# Reshaping a nanobody against a Prevotella prephenate dehydratase

A lone tyrosine stands among the leucines and valine of this site's strands, offering both a ring to lie against and a hydroxyl for hydrogen bonding. It belongs to a prephenate dehydratase from an unclassified Prevotella, possibly just one domain of the enzyme. Structures and outcomes here were computed, not measured, with each effect read from how a predictive model rated one interface against another.

Target: MCDPWNADSLRDLHQVDKASLVFAVPHEEGQLSQILSIFSFYKINLTKIQSLPIIGREWEYLFYVDVTYNDYIRYRQSIDAVRPLTKALKILGEYVAKN

Starting nanobody: QVKLEESGGGLVQAGGSLRLSCAASGSTGKIFRMGWFRQAPGKEREFVADIVPVLDLDYYADSVKGRFTIYRDNYKNTVYLQMNSLKPEDTAVYYCNANYLRSARVYWGQGTQVTVSS

The two are predicted to dock like this:
Amino acid sequence: MCDPWNADSLRDLHQVDKASLVFAVPHEEGQLSQILSIFSFYKINLTKIQSLPIIGREWEYLFYVDVTYNDYIRYRQSIDAVRPLTKALKILGEYVAKN
Amino acid sequence: QVKLEESGGGLVQAGGSLRLSCAASGSTGKIFRMGWFRQAPGKEREFVADIVPVLDLDYYADSVKGRFTIYRDNYKNTVYLQMNSLKPEDTAVYYCNANYLRSARVYWGQGTQVTVSS
């Protein structure tokens, strides 16, 4: 269960450890695989990956992912490395994982 | 429950314009994508256009590029399809559809008829 105010009110980069992302990937050989490899290189743990259905458009995939990380700087570096491989990428939110 | 309502269909002369609307209600989440398909009699349903608001992306079928524009209302869960320079081959039932974040389900409207006469 998300604490709706905690991550924003605690804007301490060392305390957030989870994020939700959406990105679009061209339907080209190896593009998603490259993105996943970059996350792995930066020690980013994908806890969920879901392709979002786009009926009638097969030239592009849209992905929703949840990630966890233990180093905020490294996590942001991974985003910077992934973004050029995407048609678009948005961070939906950065959170403190509960537990 | 999610409900999509199309409106704005009708009869128009070739070269004319129509604006279709699709209003989404009953949502428990954020709309990820809204789009339009059309189906002419005896043909398969085909993609027309869609918009992915969270990424500020829009897409068009080649047959409508330059003539149709999809856009959303900033204040409502409503998407519009502005159809200009209409041709008889644009005659079809136009269906709105939508996807929500964190759901694999595609929701469909009941359709609105567009008829373009010569």
């Amino acid at each position: 269960m998300c604490d709706p105010w905690n991550a924003d009110s605690l804007r301490d980069l060392h305390q957030v450890d989870k994020a939700s992302l959406v990105f679009a990937v061209p339907h080209e050989e190896g593009q998603l695989s490259q993105i996943l490899s970059i996350f792995s290189f930066y020690k980013i743990n994908l806890t969920k990956i879901q392709s979002l259905p786009i009926i009638g458009r097969e030239w592009e995939y849209l992905f929703y992912v949840d990630v966890t990380y233990n180093d905020y700087i490294r996590y942001r570096q991974s985003i910077d490395a992934v973004r050029p491989l995407t048609k678009a990428l948005k961070i939906l939110g950065e959170y403190v994982a509960k537990n | 429950q999610v409900k999509l309502e199309e409106s704005g269909g009708g009869l128009v002369q070739a070269g004319g314009s129509l604006r279709l609307s699709c209003a989404a209600s009953g949502s428990t989440g954020k709309i990820f994508r809204m789009g339009w398909f059309r189906q002419a009699p005896g043909k398969e349903r085909e993609f027309v256009a869609d918009i992915v608001p969270v990424l500020d992306l829009d897409y068009y079928a080649d047959s409508v590029k330059g003539r149709f524009t999809i856009y959303r209302d900033n204040y409502k869960n409503t998407v519009y399809l502005q159809m200009n320079s209409l041709k008889p081959e644009d005659t079809a039932v136009y269906y709105c559809n939508a996807n929500y974040l964190r759901s694999a389900r595609v929701y469909w409207g009941q359709g609105t008829q567009v008829t373009v006469s010569s």

Residues are numbered sequentially along each chain, not by an antibody scheme. At the start, the binder's CDR2 covered the target's strands around V22, L62 and K90, while its CDR3 reached the tyrosine, Y64. The binder's framework lay against the target loop holding I55 and R57. Each round changed the working design, the best so far, and was compared with it.

## Round 1: V54T + L57I + Y59D

These CDR2 changes ranked far lower and were dropped. The binder's V54 had rested on target V22, K90 and L92, its L57 on target A88, and its Y59 on target R57 and E60. The variant could not be docked reliably. An aspartate might have repelled E60, but no single change could be blamed.

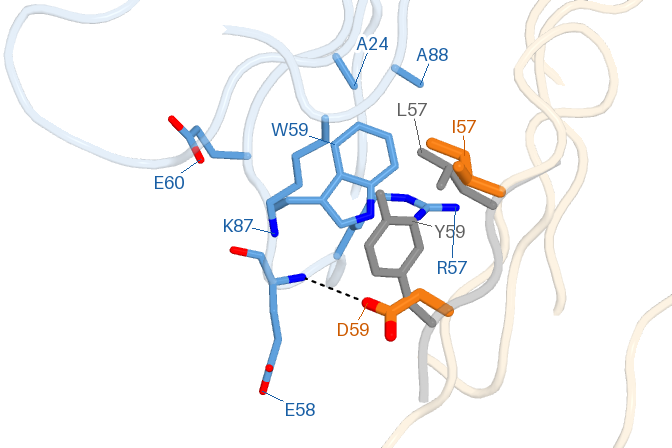
Y59D and L57I near target R57, E60 and A88, with old side chains gray, new ones orange and target residues blue. Here and below, any dashes link polar atoms that lie close in one sampled model; a bond that most other predictions lack is treated as absent in the text.

## Round 2: L55M + L57A + R102Q

The modelled interaction got weaker, and the set was discarded. In CDR2, L55 had nestled among target V22, F23, A88, L89 and K90. Methionine reached L62 but gave up F23 and L89, while alanine at binder position 57 let go of A88. In CDR3, glutamine lost R102's hydrogen bond to target Y64. Any of these losses could have contributed.

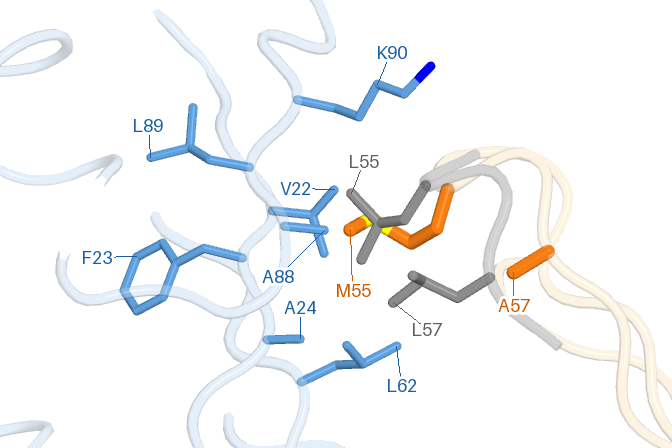
L55M and L57A beside target V22, F23, A88, L89 and K90.

## Round 3: V54D

Computed binding went up, and V54D entered the working design. The CDR2 valine had leaned on target V22, K90 and L92. Aspartate kept L92 and hydrogen-bonded to Y64, while the binder's F32 traded target V22 for Y64. A carboxylate is a good partner for a tyrosine hydroxyl, which probably explained the gain.

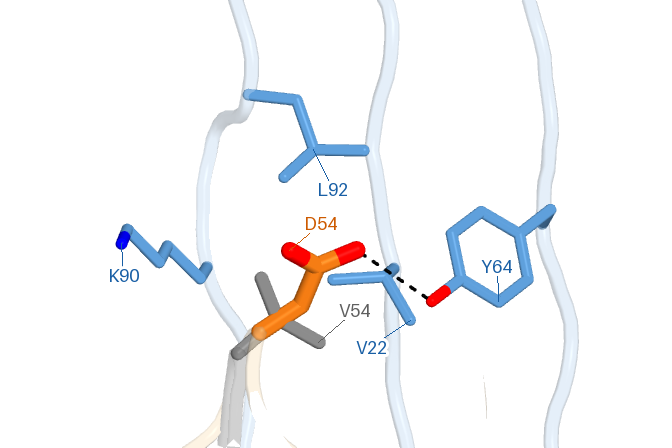
V54D among target V22, Y64, K90 and L92.

## Round 4: F32L + R33I + V106I

The calculation strongly disfavored this trio, so it was left behind. In CDR1, leucine kept F32's contacts with target L52 and Y64 but lost L62. Isoleucine at binder position 33 touched target I54 and L62, where arginine had touched I54 and I55. CDR3 position 106 stayed on target I55. The separate effects could not be untangled.

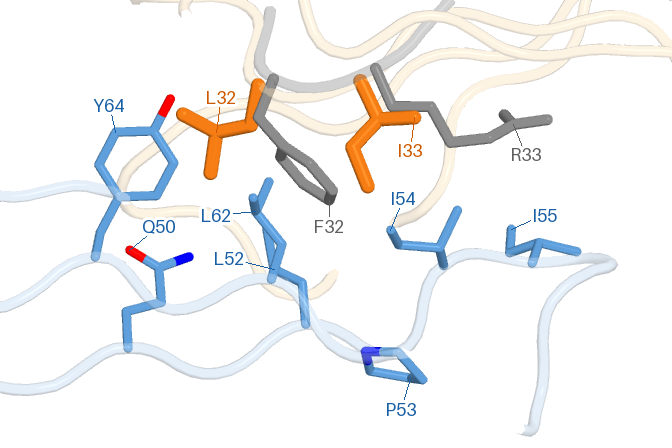
F32L and R33I facing target L52, I54, I55, L62 and Y64.

## Round 5: R33N

R33N ranked higher and was carried forward. The CDR1 arginine had lain against target I54 and I55, which asparagine only grazed. The contacts did not explain the gain, though removing a long, charged side chain from beside hydrophobic residues may have helped.

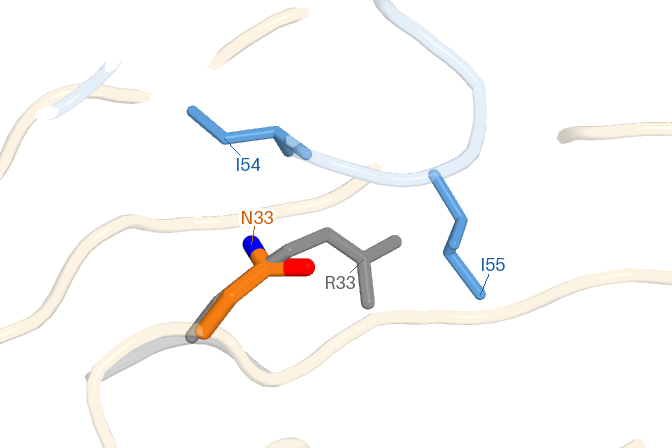
R33N next to target I54 and I55.

## Round 6: F32V

The modelled interface deteriorated, so F32 stayed. Valine reached the same target residues, L52, L62 and Y64, but presumably covered them less fully than a broad ring. Elsewhere, the backbone of binder L101 lost its hydrogen bond to target Q50.

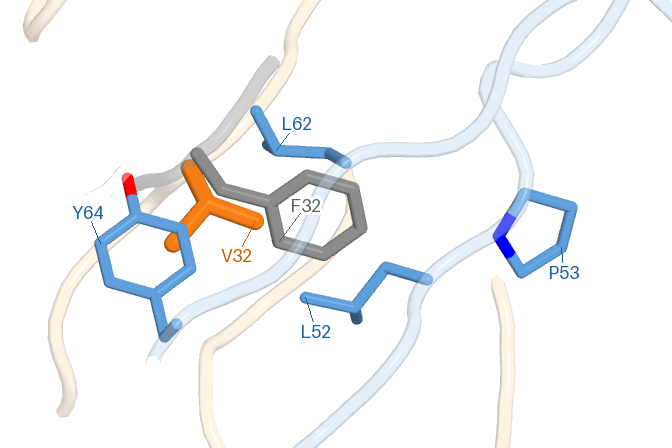
F32V against target L52, L62 and Y64.

## Round 7: K30V

The ranking barely moved, and the change was not adopted. The CDR1 lysine had rested on target Y64, whereas valine merely brushed it. That contact apparently counted for little.

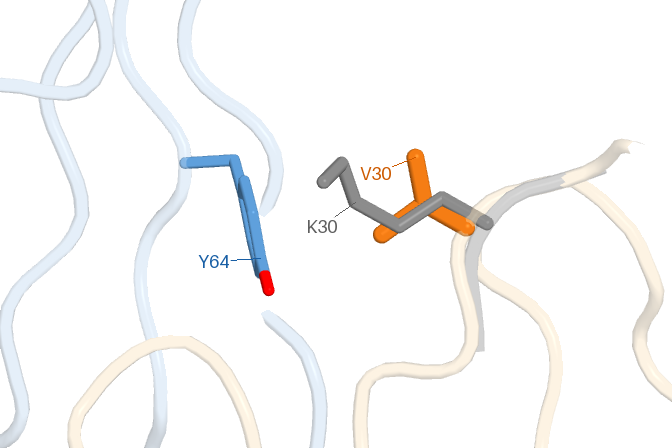
K30V near target Y64.

## Round 8: L101D

Computed binding dropped sharply, and the leucine was retained. From CDR3, L101 had lain against target Y64 and hydrogen-bonded through its backbone to Q50. Aspartate did neither and only skimmed target L52. A short, charged side chain probably could not hold the loop against the tyrosine ring.

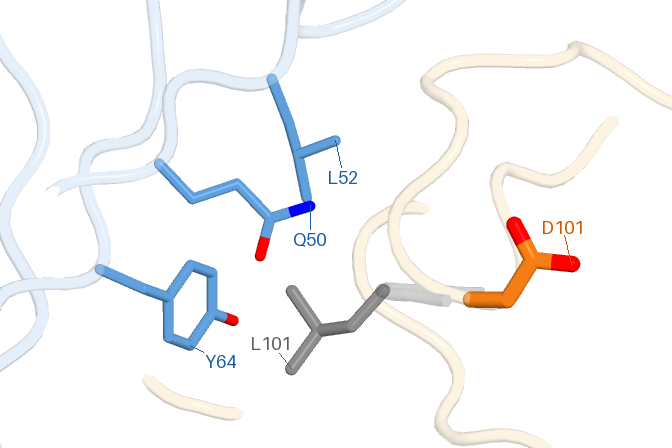
L101D with target Q50, L52 and Y64.

## Round 9: T28V + V52I + R102T

The calculation favored this set, and all three changes joined the working design. Binder positions 28 in CDR1 and 102 in CDR3 had no lasting target contact just before or after the change. In CDR2, the larger isoleucine stayed on target L62. Binder F37, F47 and L57 regained contact with target G56, R57 and A88, respectively. The nanobody may have settled more snugly, but no one change could take the credit.

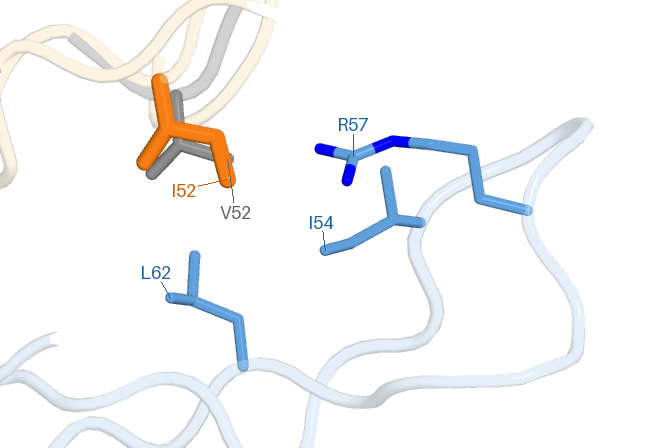
V52I near target I54, R57 and L62.

## Round 10: F32V

On the updated working design, F32V ranked lower and was set aside. Valine still met target L52, L62 and Y64, but framework residues F47 and W108 lost target R57 and I55. The CDR1 ring may have helped seat the whole nanobody.

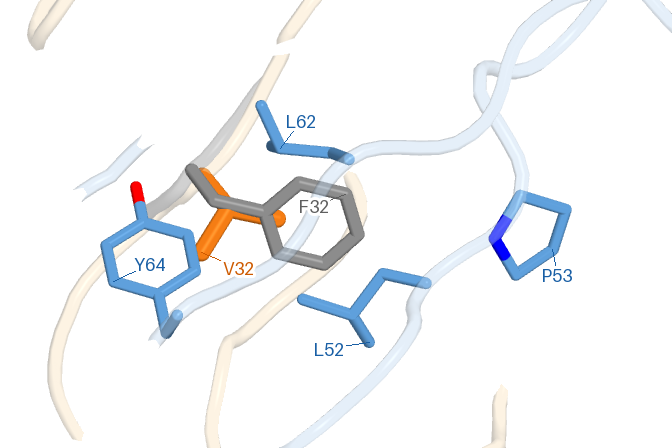
F32V beside target L52, L62 and Y64.

## Round 11: N99L

The modelled interaction became much weaker, so N99 remained. This CDR3 asparagine had scarcely touched target I55, yet with leucine no dependable binding arrangement emerged. The contacts offered no explanation, though asparagine may have supported the loop's shape.

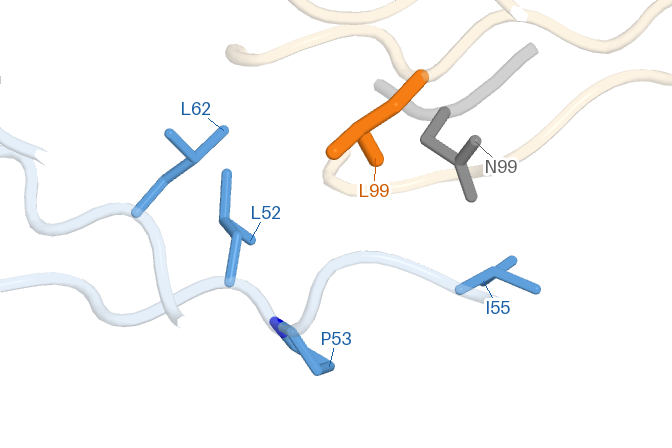
N99L near target L52, P53, I55 and L62.

## Round 12: D50N

Computed binding went down, and the aspartate was kept. From CDR2, it had formed a salt bridge with target R57. Neutral asparagine hydrogen-bonded to the backbone of target I55 instead, and binder F37 and F47 came away from that loop. Since the two side chains are similar in size, the charge was probably what mattered.

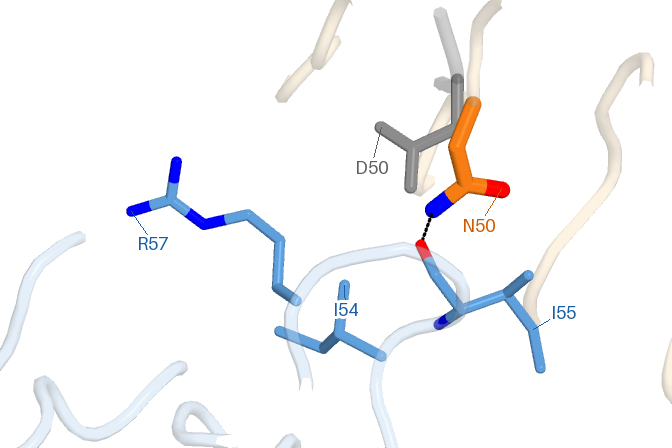
D50N beside target I54, I55 and R57.

## Round 13: V106T

The calculation had no real preference, and V106 stayed. Both CDR3 side chains sat on target I55. Threonine has nearly the shape of valine, which seemed sufficient here.

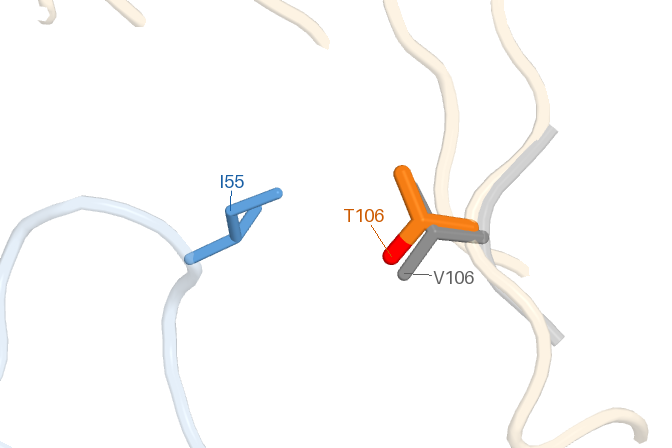
V106T against target I55.

## Round 14: G29S

G29S ranked much lower and was rejected. Neither CDR1 residue held a contact with the target, but binder N97 and W108 lost target I55, and binder Y59 lost target W59. Glycine allows backbone angles that other residues resist, so serine may have distorted the loop.

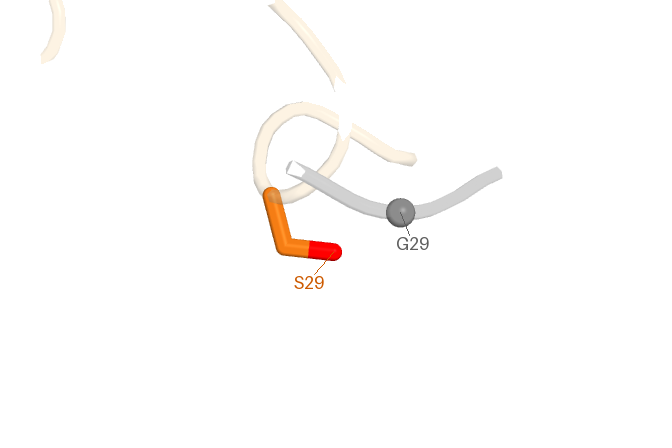
G29S, with no target residue close enough to be drawn.

## Round 15: D56S

Computed binding held about level, leaving the working design unchanged. Serine gave up the CDR2 aspartate's salt bridge with target K90, while binder L101 picked up target L52. Either the bridge added little or the new contact offset its loss.

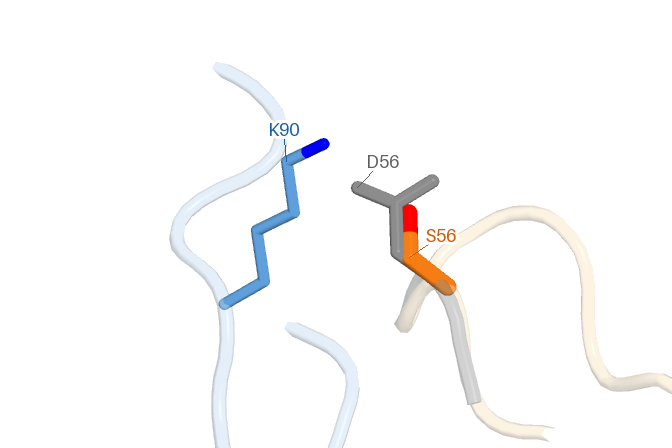
D56S near target K90.

## Round 16: L55F + D56G + L57F

The modelled interface deteriorated badly, and none of these CDR2 changes was kept. The binder's leucines had covered the target patch around V22 and A88, with D56 paired to target K90. The variant had no trustworthy placement. Bulky rings might have crowded the patch, or glycine might have loosened the loop.

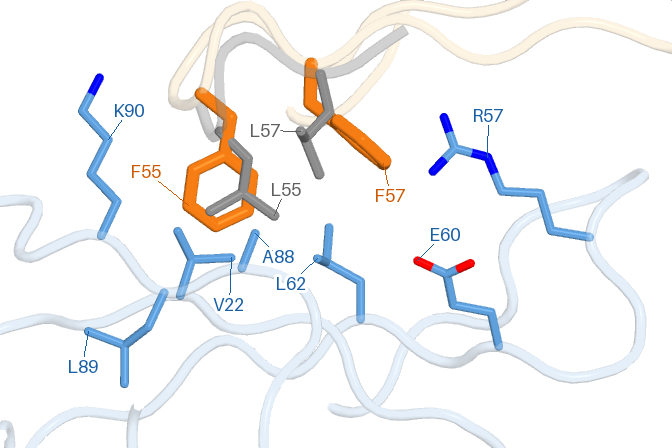
L55F and L57F by target V22, L62, A88, L89 and K90.

## Round 17: F32L

F32L was heavily disfavored by the calculation and was not retained. Leucine kept target L52, L62 and Y64, but binder F47 lost target R57, and binder N97 and W108 lost target I55. Leucine is larger than valine yet had the steeper predicted cost, suggesting that the ring's flat shape mattered beyond its bulk.

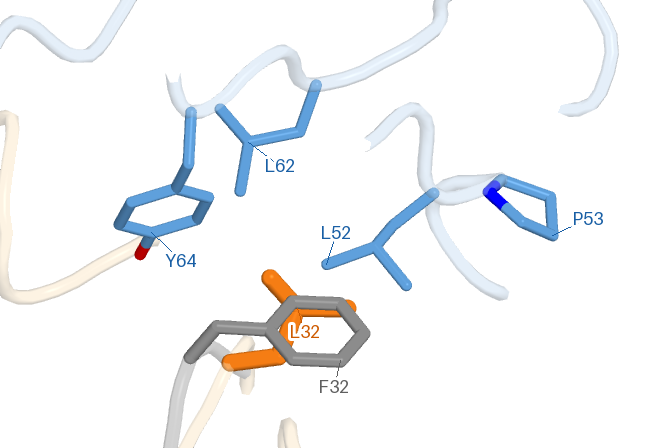
F32L against target L52, L62 and Y64.

## Round 18: G29S + K30N + N99L

This combination ranked far lower and was dropped. Binder G29 had been clear of the target, while K30 and N99 had only brushed target L92 and I55, respectively. No reliable complex was predicted. G29S and N99L had each been very costly alone, so K30N could not be judged.

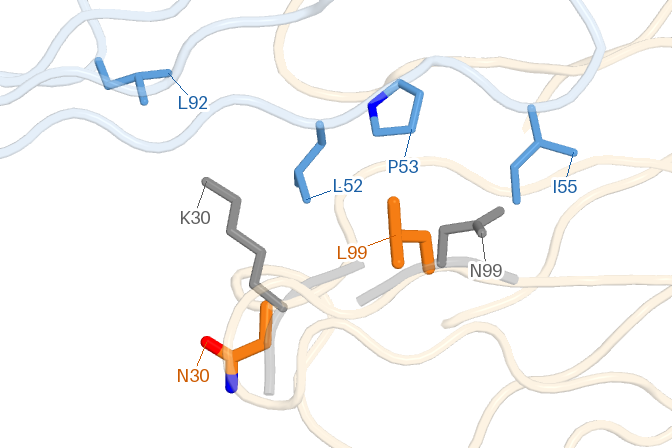
N99L and K30N near target L52, P53, I55 and L92.

## The final design

The best design came from round 9 and carried T28V + R33N + V52I + V54D + R102T. It ranked far higher than the start, and its interface was predicted with confidence.

Final nanobody: QVKLEESGGGLVQAGGSLRLSCAASGSVGKIFNMGWFRQAPGKEREFVADIIPDLDLDYYADSVKGRFTIYRDNYKNTVYLQMNSLKPEDTAVYYCNANYLTSARVYWGQGTQVTVSS

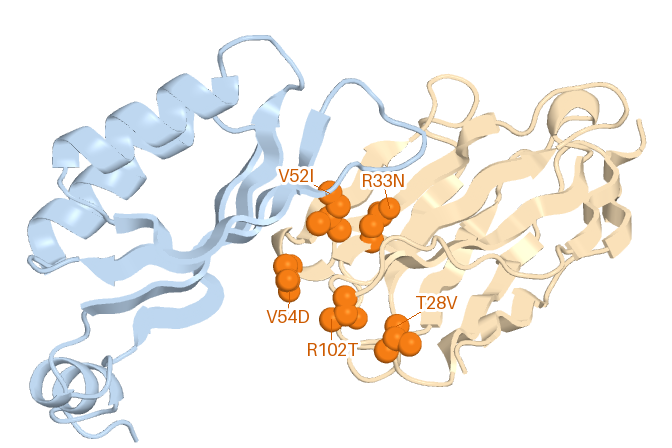
The final complex, with the target pale blue, the binder pale orange and side chains that differ from the start as orange spheres.

## What this target wants

On the target's strands, the predictions favored hydrophobic cover with a well-placed polar partner. Binder F32 supplied an aromatic ring over target L52, L62 and Y64, while binder L101 lay against Y64 and binder D54 hydrogen-bonded to it. Binder I52 covered target L62, and binder L55 and L57 occupied the patch around target A88, although these three were never tested singly.

At the target's loop, the calculation preferred a negative charge at binder position 50, opposite R57, and asparagine over arginine at binder position 33. Target I55 accepted valine or threonine at binder position 106, and the salt bridge to target K90 appeared dispensable.

The predictions argued against swapping the binder's F32 for smaller aliphatic residues, neutralizing D50 or putting aspartate at position 101. They also favored leaving the binder's G29 and N99 alone, since changes there carried large computed costs despite little or no direct contact with the target.